# Tuning a minibinder against a DUF4123 domain protein

The target, a DUF4123 domain-containing protein from Pseudomonas umsongensis: MLELPPLPDDLPWSLSAYLLLDGVSAANLAHRLHRWDNPVYCLYQGTRWHELADISPCLVTLKGAGDSLLAYFQEHAALEWGYLLFSEADALTLCKHWRRLLSVEQAEGVEVMPRIADPAVMHQLFHLAAQDNSARWFGPVAHVCLPDGVAGIWRQHTRLDHARAESQAYRLTDQELTALGEVEFRT

The starting design, a 67-residue minibinder: MISRKIMLRILKKLKEFFRDNEEFVEKLDELEELVKSDDDEDEVTEAFQDVLKRTPFLWVVPSDEER

Here is the predicted structure of the unmutated complex.
Amino acid sequence: MLELPPLPDDLPWSLSAYLLLDGVSAANLAHRLHRWDNPVYCLYQGTRWHELADISPCLVTLKGAGDSLLAYFQEHAALEWGYLLFSEADALTLCKHWRRLLSVEQAEGVEVMPRIADPAVMHQLFHLAAQDNSARWFGPVAHVCLPDGVAGIWRQHTRLDHARAESQAYRLTDQELTALGEVEFRT
Amino acid sequence: MISRKIMLRILKKLKEFFRDNEEFVEKLDELEELVKSDDDEDEVTEAFQDVLKRTPFLWVVPSDEER
Repeated sequence: MLELPPLPDDLPWSLSAYLLLDGVSAANLAHRLHRWDNPVYCLYQGTRWHELADISPCLVTLKGAGDSLLAYFQEHAALEWGYLLFSEADALTLCKHWRRLLSVEQAEGVEVMPRIADPAVMHQLFHLAAQDNSARWFGPVAHVCLPDGVAGIWRQHTRLDHARAESQAYRLTDQELTALGEVEFRT
Repeated sequence: MISRKIMLRILKKLKEFFRDNEEFVEKLDELEELVKSDDDEDEVTEAFQDVLKRTPFLWVVPSDEER
């Protein structure tokens, strides 16, 4: 993994800012977050996936560009613990968006749970959604900034204003499945 | 803490999903044996999470929603 440069200076800090952090990548993530007083939503909690709460993605509300939790995240950006989200929406609205996407169909009758806090996974899905002008993965999220510890860079994706809304039931497209195959076993 | 029963269900589905990757299936078999063992819960959990980091999906069917 390569050390990342400082965060890009063109990020939209005028919007509400969040981290989506990966409980798979960081053991006891929710417990570790106790060092800070930032609001946290454990996305699996209160859903049919509650038994997986210990590896849950966690949505964390940031205080702004000077937040000490953000500084900690940046110090470890190469470990790809998660990524930045910017939105006009509040944390509860974002939480509801992600909870609709906790599971999707890989094929008819085959249900999978994409790792929505993993930067490599979500770079691929945000990239395709932006190309297709789709609101599927963005929902209320206006902009994302994700570390790439293999390339040593920050990646950014922006939802366009007229992005097409999608149904709640979802099967991954062949293009999405191919893109996610490129994420497997990286590093 | 994820239960070992849940870990085994995830591992079974991962082996089905990645069946054409013999090297990874071998790792999943080794992990399955570790999960079935009497080894320390923290070490088993850490090994399980290390394997999950290499995949784009978790594969879990909730017990009450498996229909």

The site was built largely from target loops. The binder's third helix met target V24 and S25, and the loop after it, binder residues 55 to 62, ran past target R115, M113 and V112 toward W49. On one flank, the binder's N-terminal region touched target E51, D54 and I55; on the other, binder F18, F24 and R54 gathered around target F185.

All structures and effects on binding here were computed, not measured. Each variant was made from the working design, the best up to that point, and compared with it.

## Q49→R, L58→F and W59→R

Together, these mutations were predicted to hurt binding. Binder Q49 had hydrogen-bonded to the backbone of target G23, L58 had lain among target V24, I55 and M113, and W59 had covered target V112. The variant could not be placed reliably, so its contacts were unknown and no single mutation could be blamed.

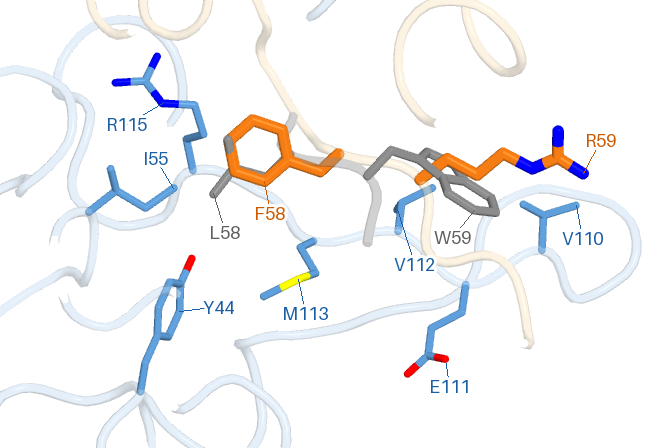
L58→F and W59→R near target I55, V112 and M113, with old side chains in gray, new ones in orange and target residues in blue. These views use one predicted model apiece and draw its polar contacts as dashes; the description keeps to bonds found in a majority of the models.

## F17→D

With F17→D applied, predicted binding was roughly maintained. In the binder's first helix, the phenyl ring had rested against target Q106, whereas aspartate found no lasting partner. That contact seemed dispensable in the starting design, which remained the working design.

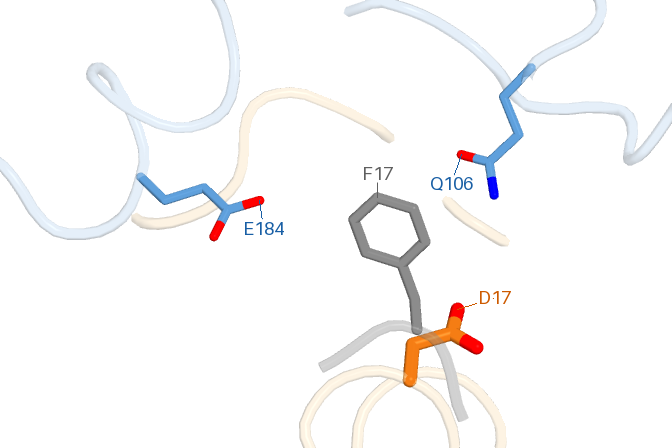
F17→D beside target Q106 and E184.

## I10→K, L52→K and L58→V

In this variant, the modelled association was weaker than in the working design. Binder I10 had only grazed the target, but binder L52 and L58 had both leaned on target V24. No dependable pose emerged. Charged lysines and a shorter valine plausibly suited these nonpolar surroundings poorly, though their effects could not be separated.

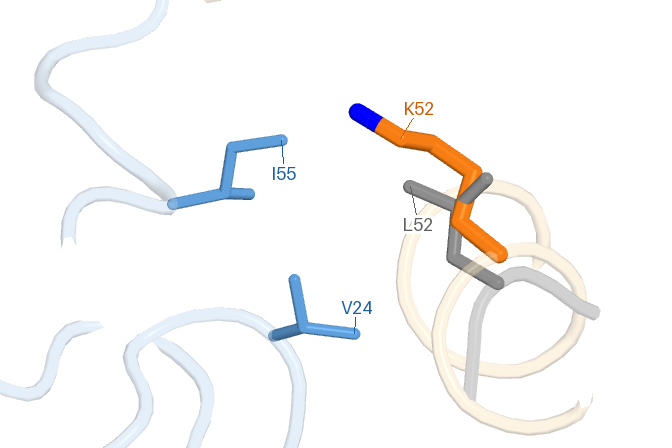
L52→K near target V24 and I55, with the variant superimposed on the earlier design's pose.

## F18→L

Carrying F18→L, the binder was expected to attach about as firmly as before. The ring had lain against target E184 and F185, while leucine only brushed E184. Losing the aromatic pairing apparently cost little at this stage, but with nothing gained, F18 stayed.

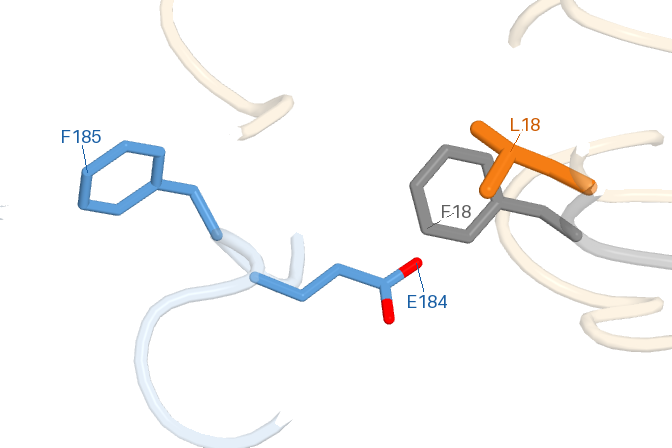
F18→L next to target E184 and F185.

## F17→Y, F18→N and K53→H

Once these mutations were in the sequence, predicted affinity was lower. Binder Y17 made no steady contact, and N18 hardly reached target E184. H53 kept the backbone hydrogen bond to target R115 but traded lysine's packing against V24 and S25 for a hydrogen bond to S25. Binder F24 and R54 also let go of target F185. Uncovering that ring may have been the cost, although no one mutation could be tied to it.

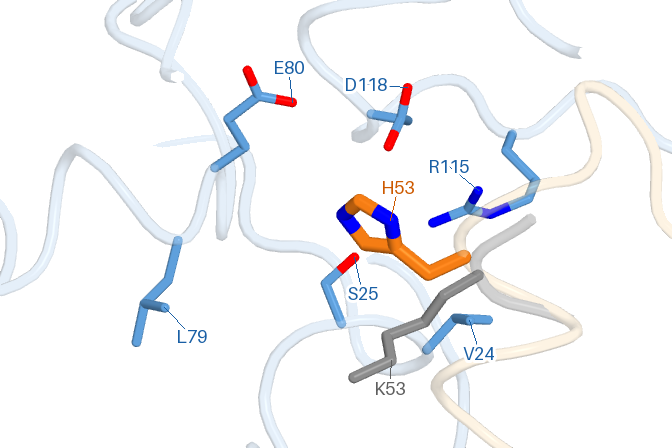
K53→H near target V24, S25 and R115.

## F57→M

The F57→M change was about neutral for computed binding. In the binder's loop, F57 had occupied a hydrophobic patch of target V112, M113, P114, L172 and L180. Methionine held only V112 and L180, and binder P62 slipped off target W49. A flexible nonpolar chain seemed an adequate substitute, but the working design kept F57.

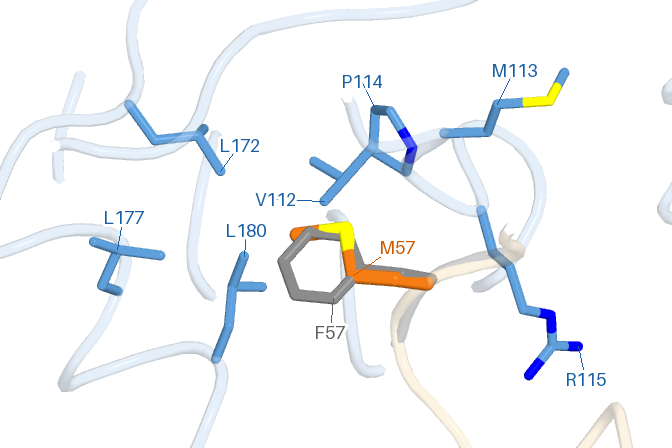
F57→M among target V112, P114, L172 and L180.

## Q49→R

With Q49→R alone, predicted binding was enhanced. From the binder's third helix, glutamine had hydrogen-bonded to the backbone of target G23 and touched I55. Arginine bonded to the backbone of both G23 and V24 and lay along V24 and A27, although binder P62 lost target W49. A long side chain tipped with hydrogen-bond donors probably suited this loop's carbonyls. R49 entered the working design.

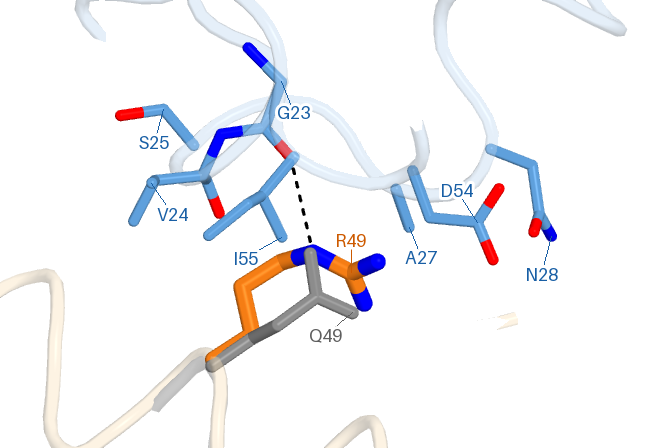
Q49→R against target G23, V24 and A27.

## L58→F

In the L58→F variant, the modelled interaction was far stronger than in the working design. There, leucine's only steady contact had been a backbone hydrogen bond with target M113. Phenylalanine kept it and set its ring against target L52 and M113, presumably filling nonpolar space that leucine had left open. Binder F57 gained target Q106 and L177 while losing M113, binder I2 gained target D54, and binder F17 eased off Q106.

F58 was carried forward. Since Q49→R and L58→F had now both been favorable, W59→R became the likely liability in the first variant, though it had not been tested alone.

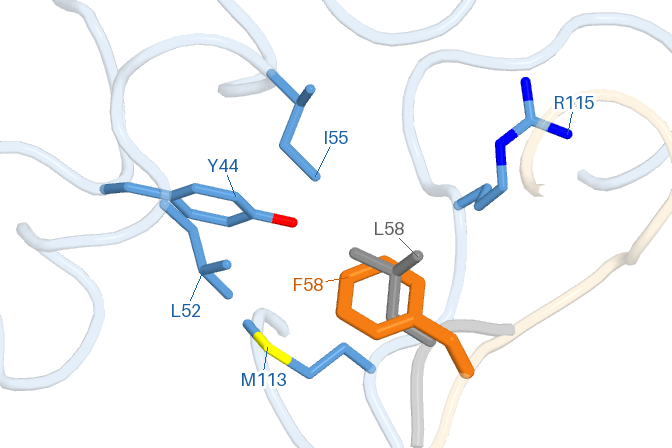
L58→F beside target L52, I55 and M113.

## F57→Y

Carrying F57→Y, the binder was predicted to hold with about equal firmness. Tyrosine preserved the ring's contacts with target Q106, V112, P114, L172, L177 and L180 and added a hydrogen bond to Q106. That bond may merely have repaid the cost of taking the hydroxyl out of water. F57 was retained.

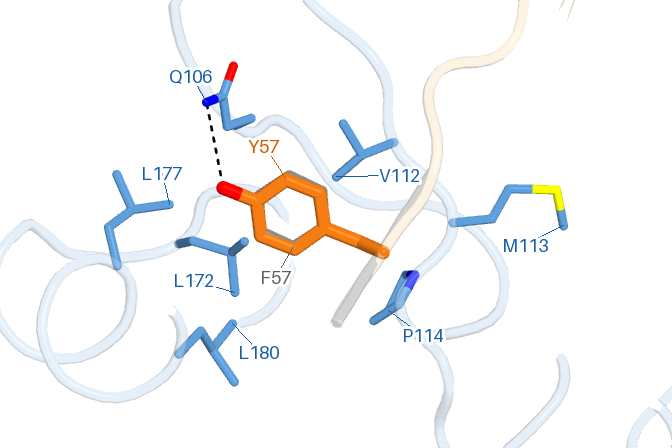
F57→Y among target Q106, V112, L177 and L180.

## I6→S, F24→V and F58→Y

Once these mutations were in place, computed affinity was much lower. Binder S6 scarcely touched target E51, which isoleucine had lain against, while binder V24 still reached target F185. Y58 hydrogen-bonded to target Y44 and kept M113, but exchanged target L52 for I55 and R115. A displaced ring or the loss of hydrophobic bulk from the binder's helices could each have contributed. The variant was dropped.

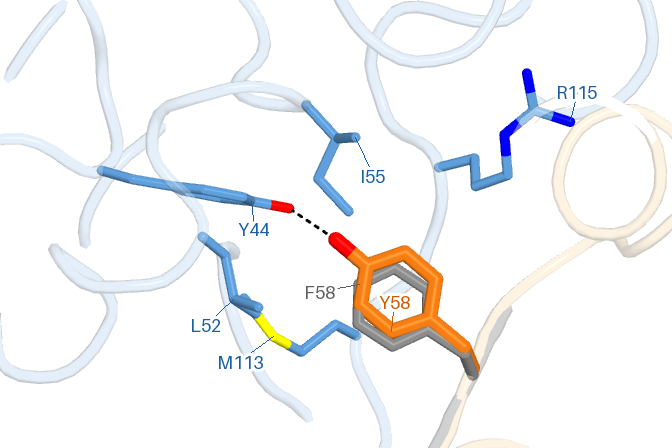
F58→Y near target Y44, L52, I55 and M113.

## F17→L

The F17→L change was predicted to hurt binding badly. Binder F17 had by now only skimmed target Q106 and E184, whereas leucine settled against V112. Binder F57 lost target P114 and L172, although F58 gained target R115 and W59 gained target E111. Leucine may have disturbed the loop's seating, but the contacts did not clearly explain so large a loss, especially as aspartate had been tolerated in the starting design.

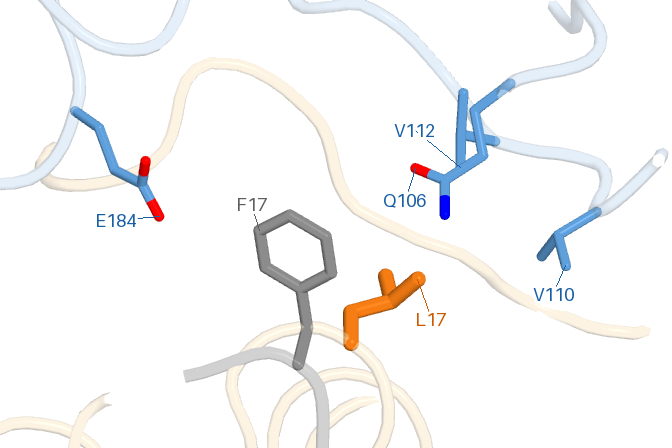
F17→L near target Q106, V112 and E184.

## F18→M, L52→D and R54→I

With these mutations applied, predicted binding was sharply reduced, and the pose became uncertain. Binder F18 and R54 had both lain against target F185, and binder L52 against target V24. A carboxylate beside that valine would probably be unfavorable, but the changes around F185 could have mattered as much.

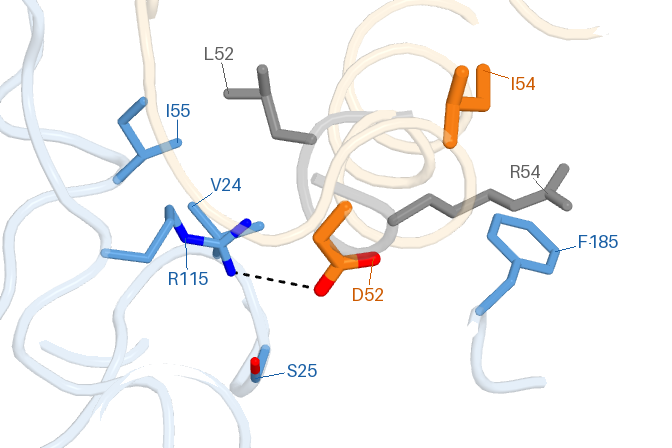
L52→D and R54→I near target V24, R115 and F185.

## F57→H

In the F57→H variant, the computed interaction was far weaker than in the working design. Of phenylalanine's broad patch, histidine retained only target L180. It made a backbone hydrogen bond with target R115, while binder K53 lost its own bond to that residue. Given that methionine and tyrosine had been tolerated, the position seemed to need more nonpolar surface than a small, polar ring offered.

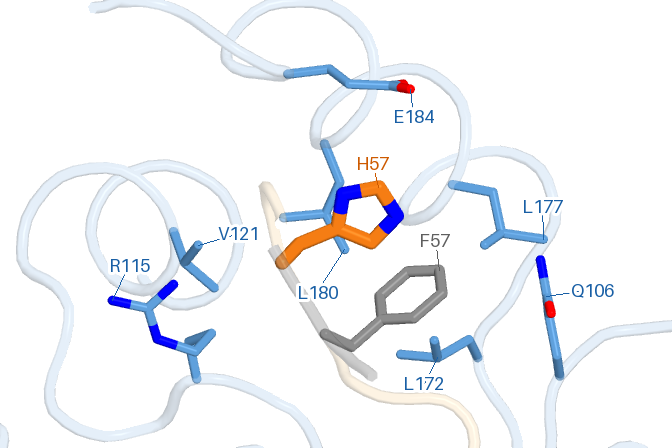
F57→H near target R115, L172, L177 and L180.

## F18→M

Carrying F18→M alone, the binder was expected to attach much less firmly. Methionine did not hold the ring's contacts with target E184 and F185, and binder I2 lost target D54. Leucine had given up much of the same contact harmlessly in the starting design, so either the improved interface depended more on F18 or branched leucine was a better stand-in. This mutation may also have accounted for much of the predicted loss when it accompanied L52→D and R54→I.

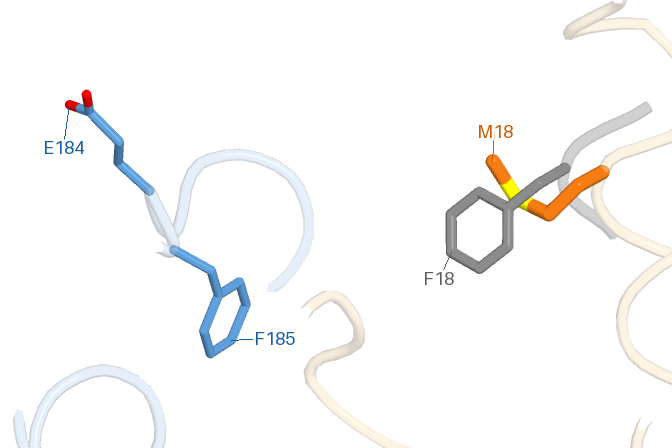
F18→M beside target E184 and F185.

## I2→Y, F18→W and F24→S

Once these mutations were introduced, predicted affinity was far lower, and no trustworthy pose remained. Binder I2 had nestled against target L52, D54 and I55, while binder F18 and F24 had flanked target F185. Larger rings may have crowded both flanks, and serine removed a hydrophobic partner of F185, but the individual effects were unresolved.

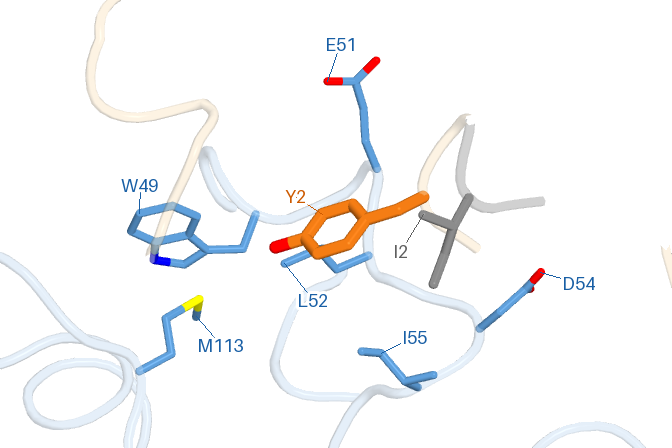
I2→Y near target L52, D54 and I55, with the variant overlaid on the earlier design's pose.

## R54→K, V60→P and V61→P

This combination was predicted to help binding. Binder K54 kept arginine's packing and backbone hydrogen bond with target F185 and added a bond to the backbone of T187. P60 lost valine's backbone bond with target E111 but stayed against W49, E111 and M113 and also reached V112. Binder position 61 had no steady contact before or after. Elsewhere, binder P56, F58 and W59 gained target V183, I55 and Q106, respectively.

The prolines may have stiffened the loop in its bound shape, although the credit belonged to the set as a whole. All three mutations were kept.

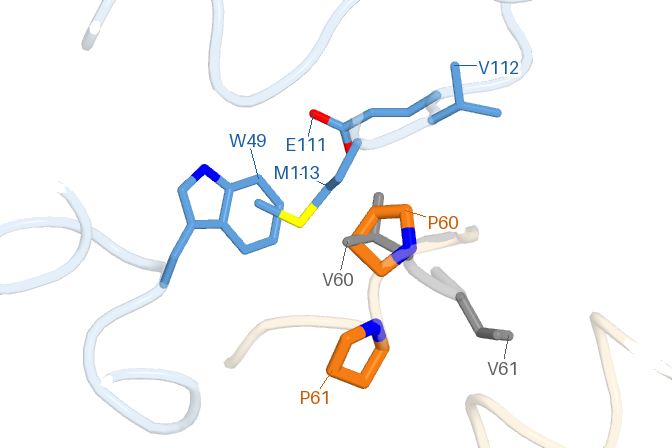
V60→P and V61→P near target W49, E111, V112 and M113.

## What this target wants from a binder

The best design overall combined Q49→R, R54→K, L58→F, V60→P and V61→P. Its interface was modelled with confidence, and it was predicted to bind far better than the start.

Its sequence: MISRKIMLRILKKLKEFFRDNEEFVEKLDELEELVKSDDDEDEVTEAFRDVLKKTPFFWPPPSDEER

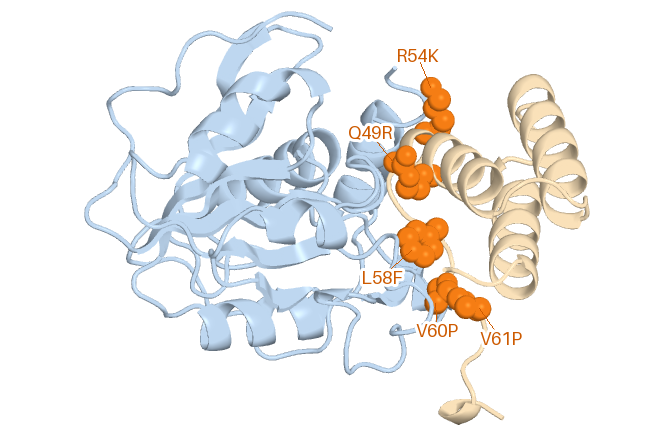
The whole final complex, with the target in pale blue, the binder in pale orange and side chains that differ from the start as orange spheres.

The predictions favored a binder loop anchored by backbone hydrogen bonds to target M113 and R115, with large nonpolar side chains alongside. Phenylalanine at binder position 58, against target L52 and M113, gave the clearest computed gain. Position 57 needed a sizeable hydrophobic group facing target V112 and L180, with phenylalanine, tyrosine and, in an earlier design, methionine all accepted. Arginine at 49 suited the backbone around target V24, and K54, P60 and P61 were favored as a group.

The predictions argued against histidine at binder position 57 and, in the improved design, leucine at 17 or methionine at 18. On weaker evidence from combined mutations, they favored keeping binder F24 against target F185 and avoiding charges in place of binder L52 or W59, which covered target V24 and V112.